Side-chain swaps in a minibinder against a PilZ domain protein

The target was a PilZ domain-containing protein from Alcanivoracaceae, or possibly one domain of it.

Target sequence: MTGMQRLHRDPLRVNVRVEEAESGRPLGHLVDLSLGGFCVSGPRPAVTGIGPVKVRLVLPWAIDGARDIPLEVVMRWARPVRGRQRAGYVISHCDDDALRRLSHLAARCAGRAG

The starting minibinder, 73 residues long: NNPGRLSPEDQVYLQLKLLRVVRKYKKGEISAEQGRDFVKKNMADPKARPVVLESARILKEEYPDEVEVLFGL

In silico complex, binder last:
């Protein structure tokens, strides 16, 4: 969502983790979610390449029988915030099942914000 | 079925599909006509139309030329 200005988790208590898909390496926790991307806060934003990387959003609950949302993303920025790193990612690819699960997550985050 | 509006999940799903269509058109992966057909189909649905209009407004900031071509707005 470039135009969906605010998706809020319930105040930092909803824990959607972000992992590198192949390694399982933790990248951090979801801070916000837009239609086209998301921001992550973690000890290292840790995507070290410039090109697309496969990640997985890991949910504390299941959507359509799955607790993860596989995505391909590109990191657009990273900056230090209070001893952590925040990184902004653009979603470069996801399949239709992931898109549908992402839509459910986004709607839930928007409802909590609202 | 609620004849008044799409569910929140379906609204976001349509917004994501419209974003994908705009991006595919920009990359040359679909034609303007294919993109317009998708938009036109959803504009014809009273439940979807408000979502299409809001998506056009949002997407126009980043994709002004593509939105003009595909949405006519």
């Amino acid at each position: 969502m470039t135009g969906m200005q605010r998706l809020h988790r319930d105040p930092l208590r909803v824990n959607v983790r972000v992992e590198e898909a192949e390694s399982g390496r933790p990248l951090g926790h979801l801070v916000d979610l837009s239609l086209g991307g998301f921001c992550v806060s973690g000890p290292r934003p840790a995507v070290t390449g410039i090109g697309p990387v496969k990640v997985r959003l890991v949910l504390p609950w299941a959507i359509d029988g799955a607790r993860d949302i596989p995505l391909e993303v590109v990191m657009r920025w990273a900056r230090p915030v209070r001893g952590r790193q925040r990184a902004g990612y653009v979603i470069s690819h996801c399949d239709d099942d992931a898109l549908r699960r992402l839509s459910h997550l986004a709607a839930r985050c928007a409802g909590r914000a609202g | 079925n609620n004849p008044g509006r799409l569910s929140p999940e379906d609204q976001v799903y349509l917004q994501l599909k419209l974003l994908r269509v705009v991006r595919k058109y920009k990359k040359g992966e679909i034609s303007a006509e294919q993109g317009r057909d998708f938009v036109k189909k959803n504009m014809a649905d009273p439940k979807a139309r408000p979502v299409v209009l809001e998506s056009a407004r949002i997407l126009k900031e980043e994709y002004p030329d593509e939105v003009e071509v595909l949405f006519g707005l």

The site took in a target helix bearing D96, L99, L102, S103 and A107, a strand around I91, and the loop residue L35. The binder began with its first helix laid across this largely nonpolar surface. All structures and outcomes here were computed, and nothing was measured at the bench.

Round 1. The swap Q15→H changed a helix 1 glutamine that rested on the target's L35. The variant came out ahead in the prediction and became the incumbent, the design on which further swaps were made. Histidine touched both L35 and G36 of the target, and the binder shifted, bringing its P8 to target A110 and its V12 to target L102. A flat ring may suit this loop, though the shift could also have contributed.

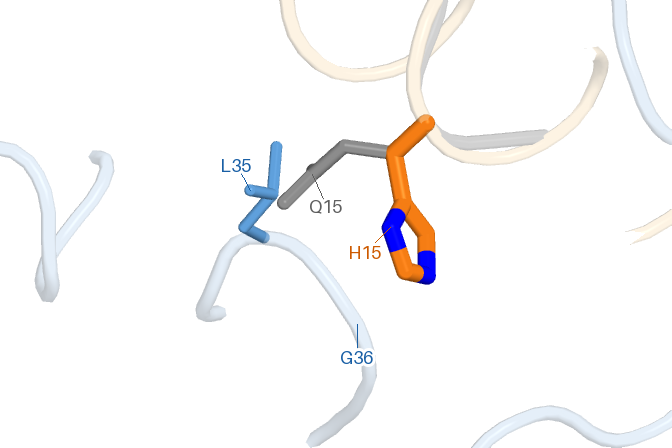
Q15→H beside target L35 and G36, with the old binder laid onto the new pose, the old side chain gray, the new one orange and target residues blue. Dashes in these pictures mark polar contacts in a single prediction; the description keeps to bonds found in a majority of the models.

Round 2. R5→K altered a binder loop residue that had no lasting contact with the target. Predicted affinity was essentially unchanged, and the incumbent stayed. Lysine found no partner either, so one positive side chain had probably just replaced another in solvent.

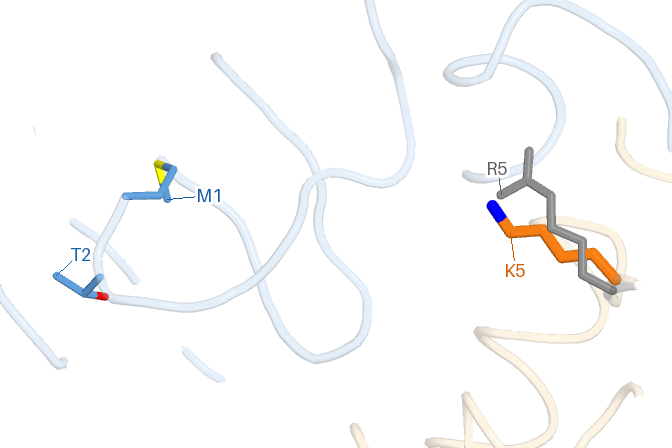
R5→K near target M1 and T2.

Round 3. L16→F and V21→A were made together in helix 1, where the leucine lay against target C94 and L99 and the valine had no regular partner. The pair was predicted to strengthen binding, and both were carried forward. Phenylalanine kept the leucine's contacts and also reached target I91 and L102, while A21 stayed off the interface. Better filling of a hydrophobic pocket seemed likely, but this round alone could not separate the swaps.

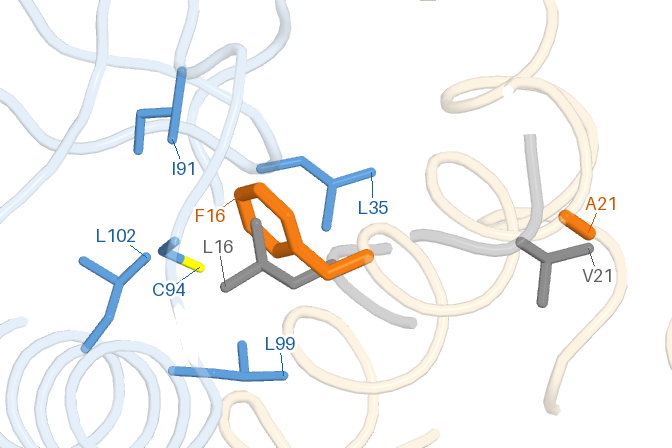
L16→F and V21→A, with target L35, I91, C94, L99 and L102.

Round 4. Q11→Y replaced a helix 1 residue that grazed target L35, and R57→D reversed a helix 3 charge that had no settled contact. Predicted affinity decreased sharply, and neither swap was kept. The variant could not be placed on the target with confidence, leaving no contacts to interpret. Crowding by the tyrosine or the new negative charge could have been responsible.

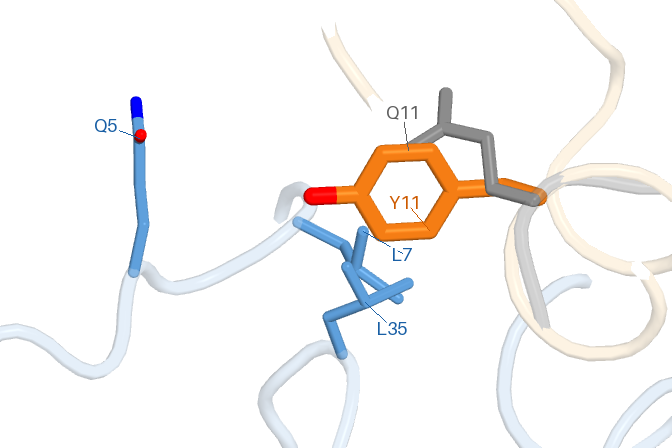
Q11→Y near target Q5, L7 and L35, with the variant laid onto the earlier design's pose.

Round 5. R23→L in helix 1 came with E54→D in helix 3. The arginine had only brushed target S92, whereas the glutamate lay against target Q5 and L35. This design came out far behind in the prediction and was dropped. L23 sat on target S92, D54 made no stable contact, and the pose shifted, taking binder P8 off target A107 and A110. Aspartate may have been too short, or leucine ill suited to a polar edge; neither swap was tested alone.

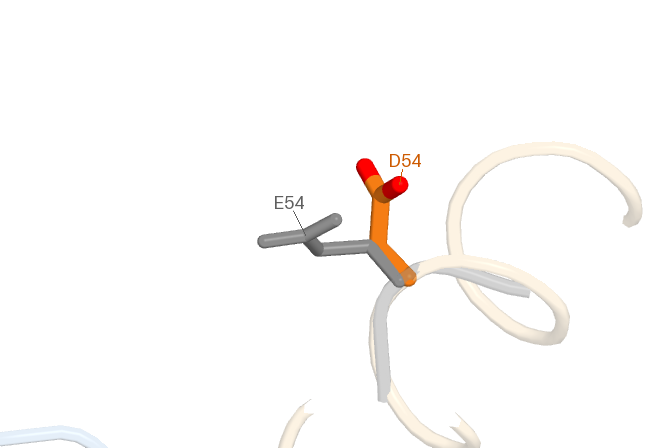
E54→D, with the old binder laid onto the new pose and no target residue near enough to draw.

Round 6. E9→L and E61→F made two acidic positions hydrophobic. In helix 1, E9 had leaned on target S103 and A107; in helix 3, E61 had skimmed target M1, T2 and R76. The variant was predicted to bind more weakly, so the incumbent held. L9 met target S103 and H104, F61 met target V74 and R76, and binder I58 reached target M4. These added contacts did not explain the decline.

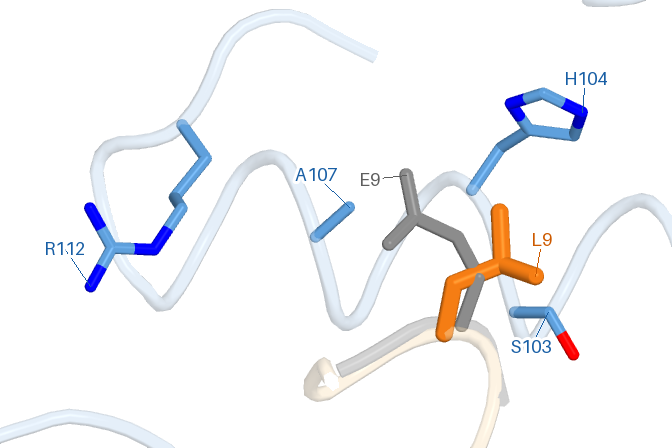
E9→L with target S103, H104, A107 and R112.

Round 7. E54→K reversed the charge of the helix 3 glutamate beside target Q5 and L35. The swap was predicted to diminish binding and was set aside. Lysine still touched target L35 but no longer Q5. Its hydrocarbon stem could apparently do the packing, while its positive tip may have suited the surroundings less well than a carboxylate.

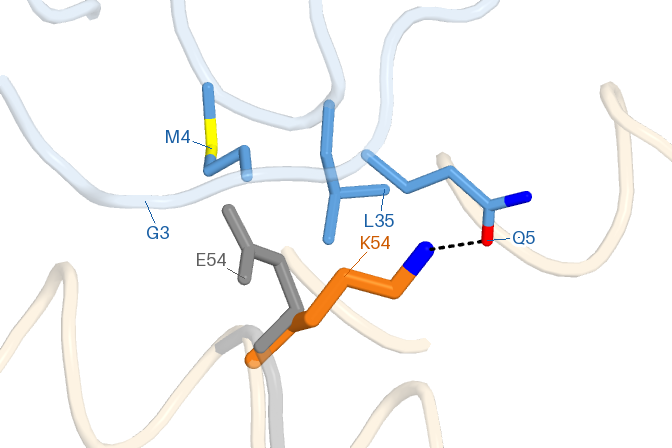
E54→K with target G3, M4, Q5 and L35.

Round 8. R57→K exchanged a helix 3 arginine that had no persistent hold on the target. The prediction hardly moved, and arginine was retained. Lysine likewise stayed free of the target, which suggested that either positive residue would serve in this design.

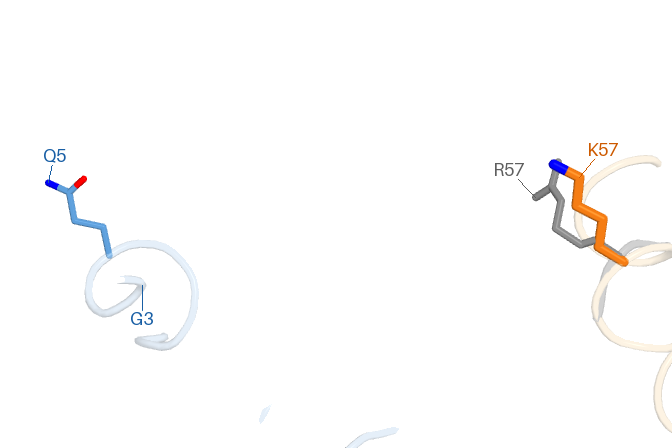
R57→K near target G3 and Q5.

Round 9. Q11→S shortened the helix 1 glutamine at the fringe of target L35. The variant was predicted to bind about as well as the incumbent, which remained. Serine made the same glancing contact, and binder P8 lost target A107 at no evident cost. The glutamine's length seemed to contribute little.

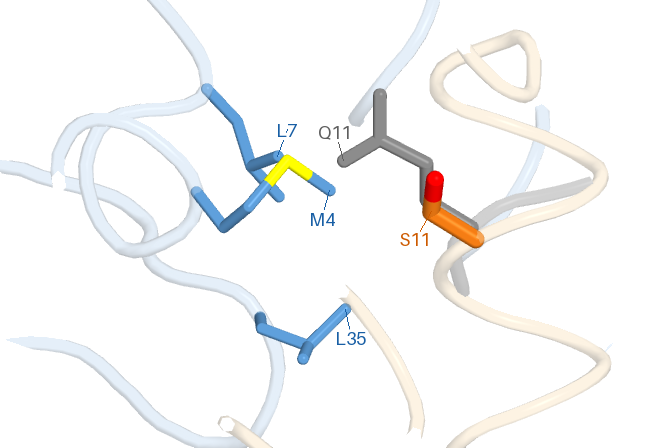
Q11→S with target M4, L7 and L35.

Round 10. E9→D trimmed a carbon from the binder glutamate lying on target S103 and A107. Predicted affinity held level, and the swap was not adopted. Aspartate kept both partners; elsewhere, binder I58 gained target M4 and binder P8 lost target A107. Either acid could apparently reach this part of the target helix.

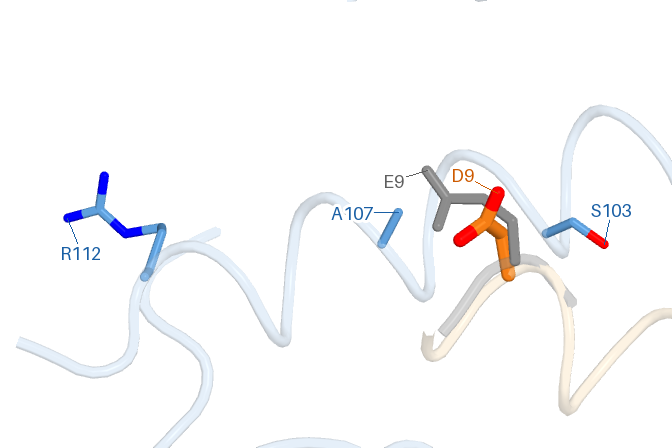
E9→D with target S103, A107 and R112.

Round 11. F16→L put leucine back where the binder's ring touched target I91, C94, L99 and L102, leaving A21 in place. This was predicted to weaken binding, and F16 stayed. Leucine reached only C94 and L99 of that group. The result pointed to phenylalanine as the useful swap of round 3, probably because it spanned the gap between the target's strand and helix.

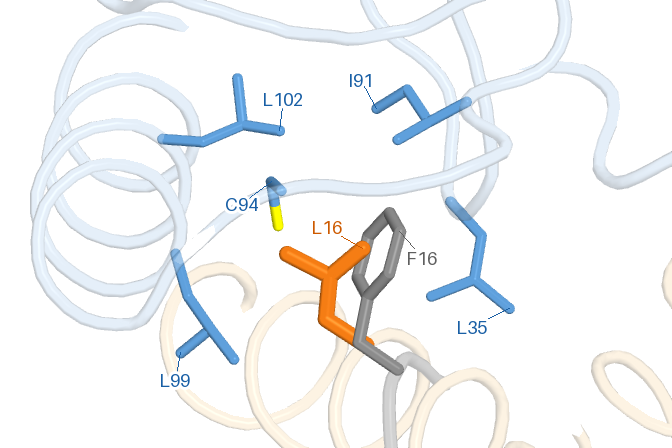
F16→L among target L35, I91, C94, L99 and L102.

Round 12. Y13→I replaced a helix 1 tyrosine that lay over target L99 and S103. Predicted affinity increased, making this variant the incumbent. Isoleucine touched only target S103, so the contacts did not account for the gain. A compact side chain may simply have fitted more easily between the helices.

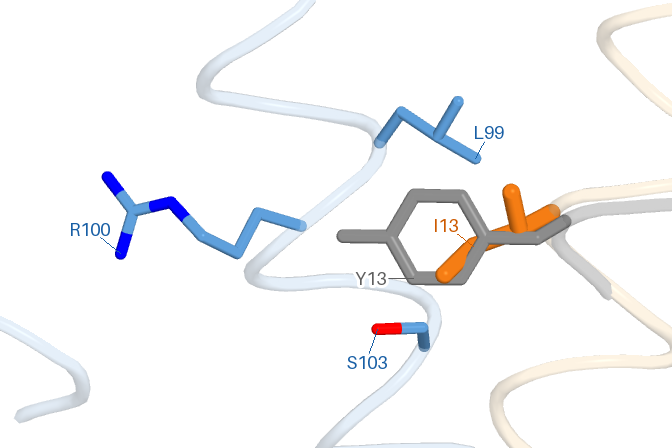
Y13→I with target L99, R100 and S103.

Round 13. F16→W enlarged the binder ring seated among target I91, C94, L99 and L102. The variant fell far behind in the prediction and was discarded. No reliable bound arrangement emerged. Taken with the leucine result, this suggested a pocket of limited size, which leucine underfilled and tryptophan's fused rings overcrowded.

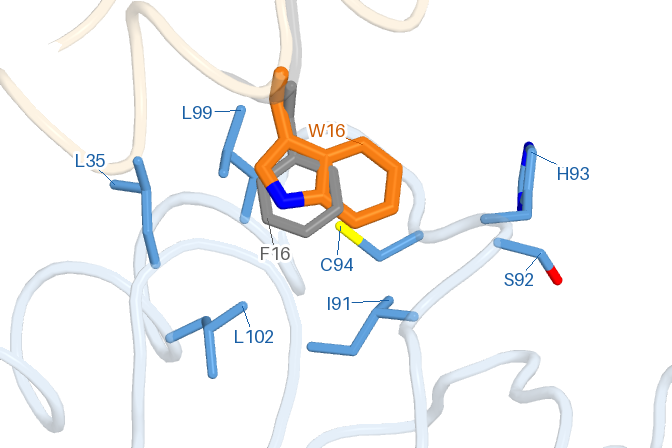
F16→W with target L35, I91, S92, H93, C94, L99 and L102.

Round 14. Q11→A cut the binder glutamine that brushed target L35 down to a methyl group. Predicted binding was much the same, so the incumbent stood. Alanine still grazed that leucine, and binder E54 settled against target Q5, hydrogen-bonding to its backbone. Like serine, alanine implied that the amide at position 11 was dispensable.

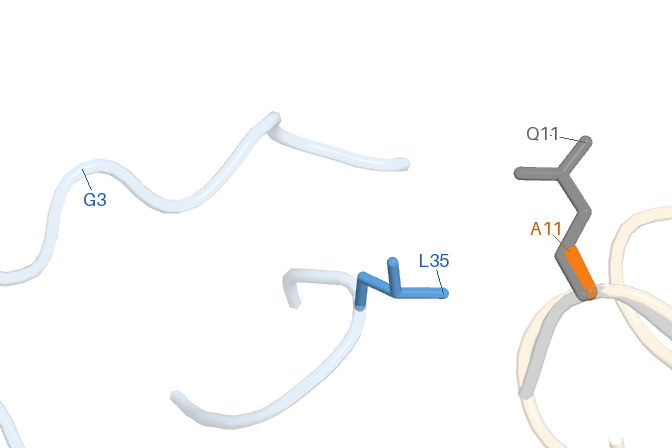
Q11→A near target G3 and L35.

Round 15. P8→V changed the proline near the start of helix 1, which rested on target A107 and A110. The swap was predicted to boost binding and joined the incumbent. Valine kept those partners and added target A106. Binder R57 also gained a hydrogen bond to the backbone of target G3, while binder V51 left target L35. The branched side chain probably covered the shallow alanine patch more fully.

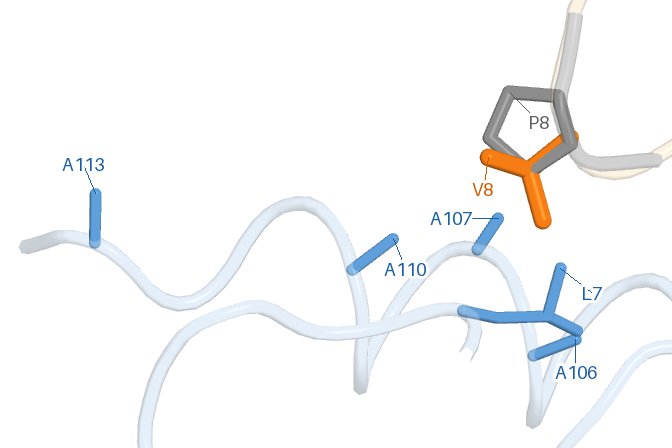
P8→V with target L7, A106, A107, A110 and A113.

Round 16. R23→K replaced a helix 1 arginine that by now donated a hydrogen bond to the backbone of target S92. The two designs were about even in the prediction, and arginine stayed. Lysine made the same bond, suggesting that either long, positive donor could do the job.

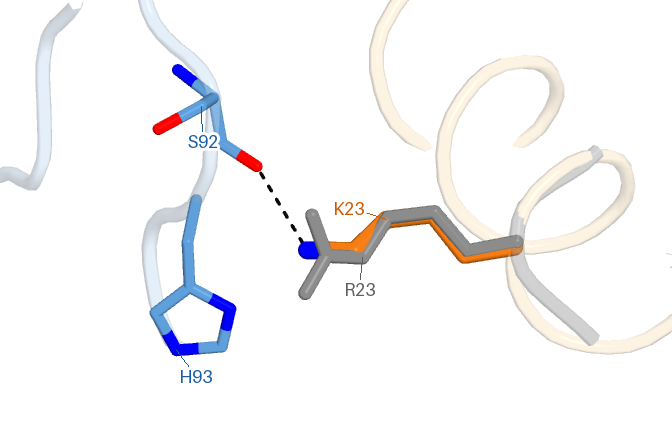
R23→K beside target S92 and H93.

Round 17. H15→L and E54→R changed the helix 1 histidine on target L35 and G36 and the helix 3 glutamate on target L35. The variant was predicted to bind far more weakly and was not kept. Its position on the target was too uncertain to yield contacts. A positive residue at 54 had already fared poorly in round 7, but losing the histidine could also have mattered.

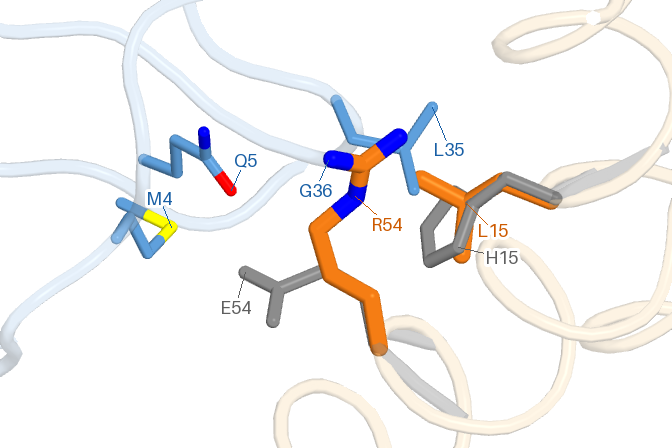
H15→L and E54→R near target M4, Q5, L35 and G36, with the variant laid onto the earlier design's pose.

Round 18. F16→L was tried in a binder now carrying V8 and I13, with the ring still against target I91, C94, L99 and L102. Predicted affinity decreased steeply, and phenylalanine was retained. Leucine again missed target I91 and L102, and binder R57 lost its bond to target G3. The intervening gains apparently could not make up for an underfilled pocket.

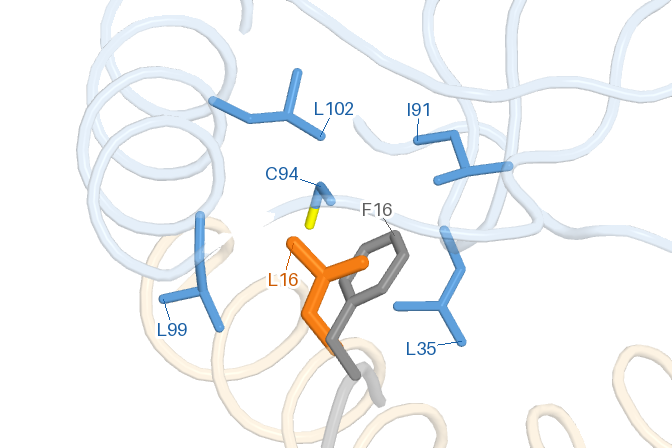
F16→L with target L35, I91, C94, L99 and L102.

The best design was the incumbent from round 15, which carried P8→V, Y13→I, Q15→H, L16→F and V21→A. It came out far ahead of the starting binder in the prediction, with a confidently modelled interface.

Final sequence: NNPGRLSVEDQVILHFKLLRAVRKYKKGEISAEQGRDFVKKNMADPKARPVVLESARILKEEYPDEVEVLFGL

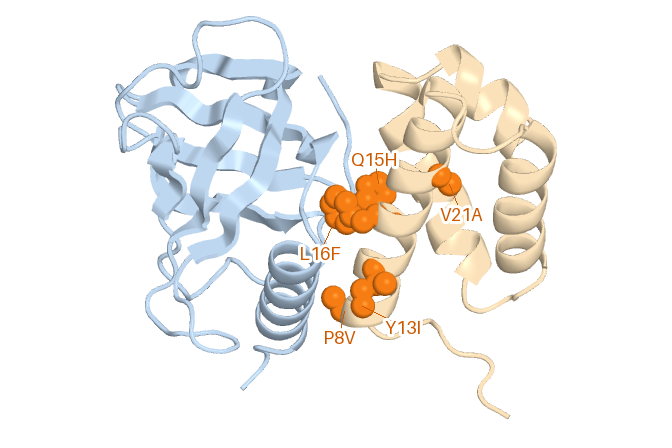
The whole final complex, with the target pale blue, the binder pale orange and the side chains that differ from the start as orange spheres.

For this target, the predictions favored an interface carried by helix 1 and centered on phenylalanine at binder position 16, among target I91, C94, L99 and L102. Around it they preferred valine at 8 on the target's alanine patch, isoleucine at 13 by target S103, and histidine at 15 on target L35 and G36. Either acid served at binder position 9, and arginine or lysine at 23. In helix 3, glutamate fared best at 54. The final model also placed binder V12 on target L102 and S103, binder L19 on target S92 and binder I58 on target L35, with salt bridges from binder R20 to target D96 and binder E62 to target R76, although none of these was varied.

The predictions argued against leucine or tryptophan at binder position 16 and lysine at 54. Tyrosine at 11, leucine at 9, 15 or 23, aspartate or arginine at 54, aspartate at 57 and phenylalanine at 61 lost ground only in pairs, so each remained merely suspect. Overall, the predictions favored nonpolar side chains sized to their sites, with the surrounding charges preserved.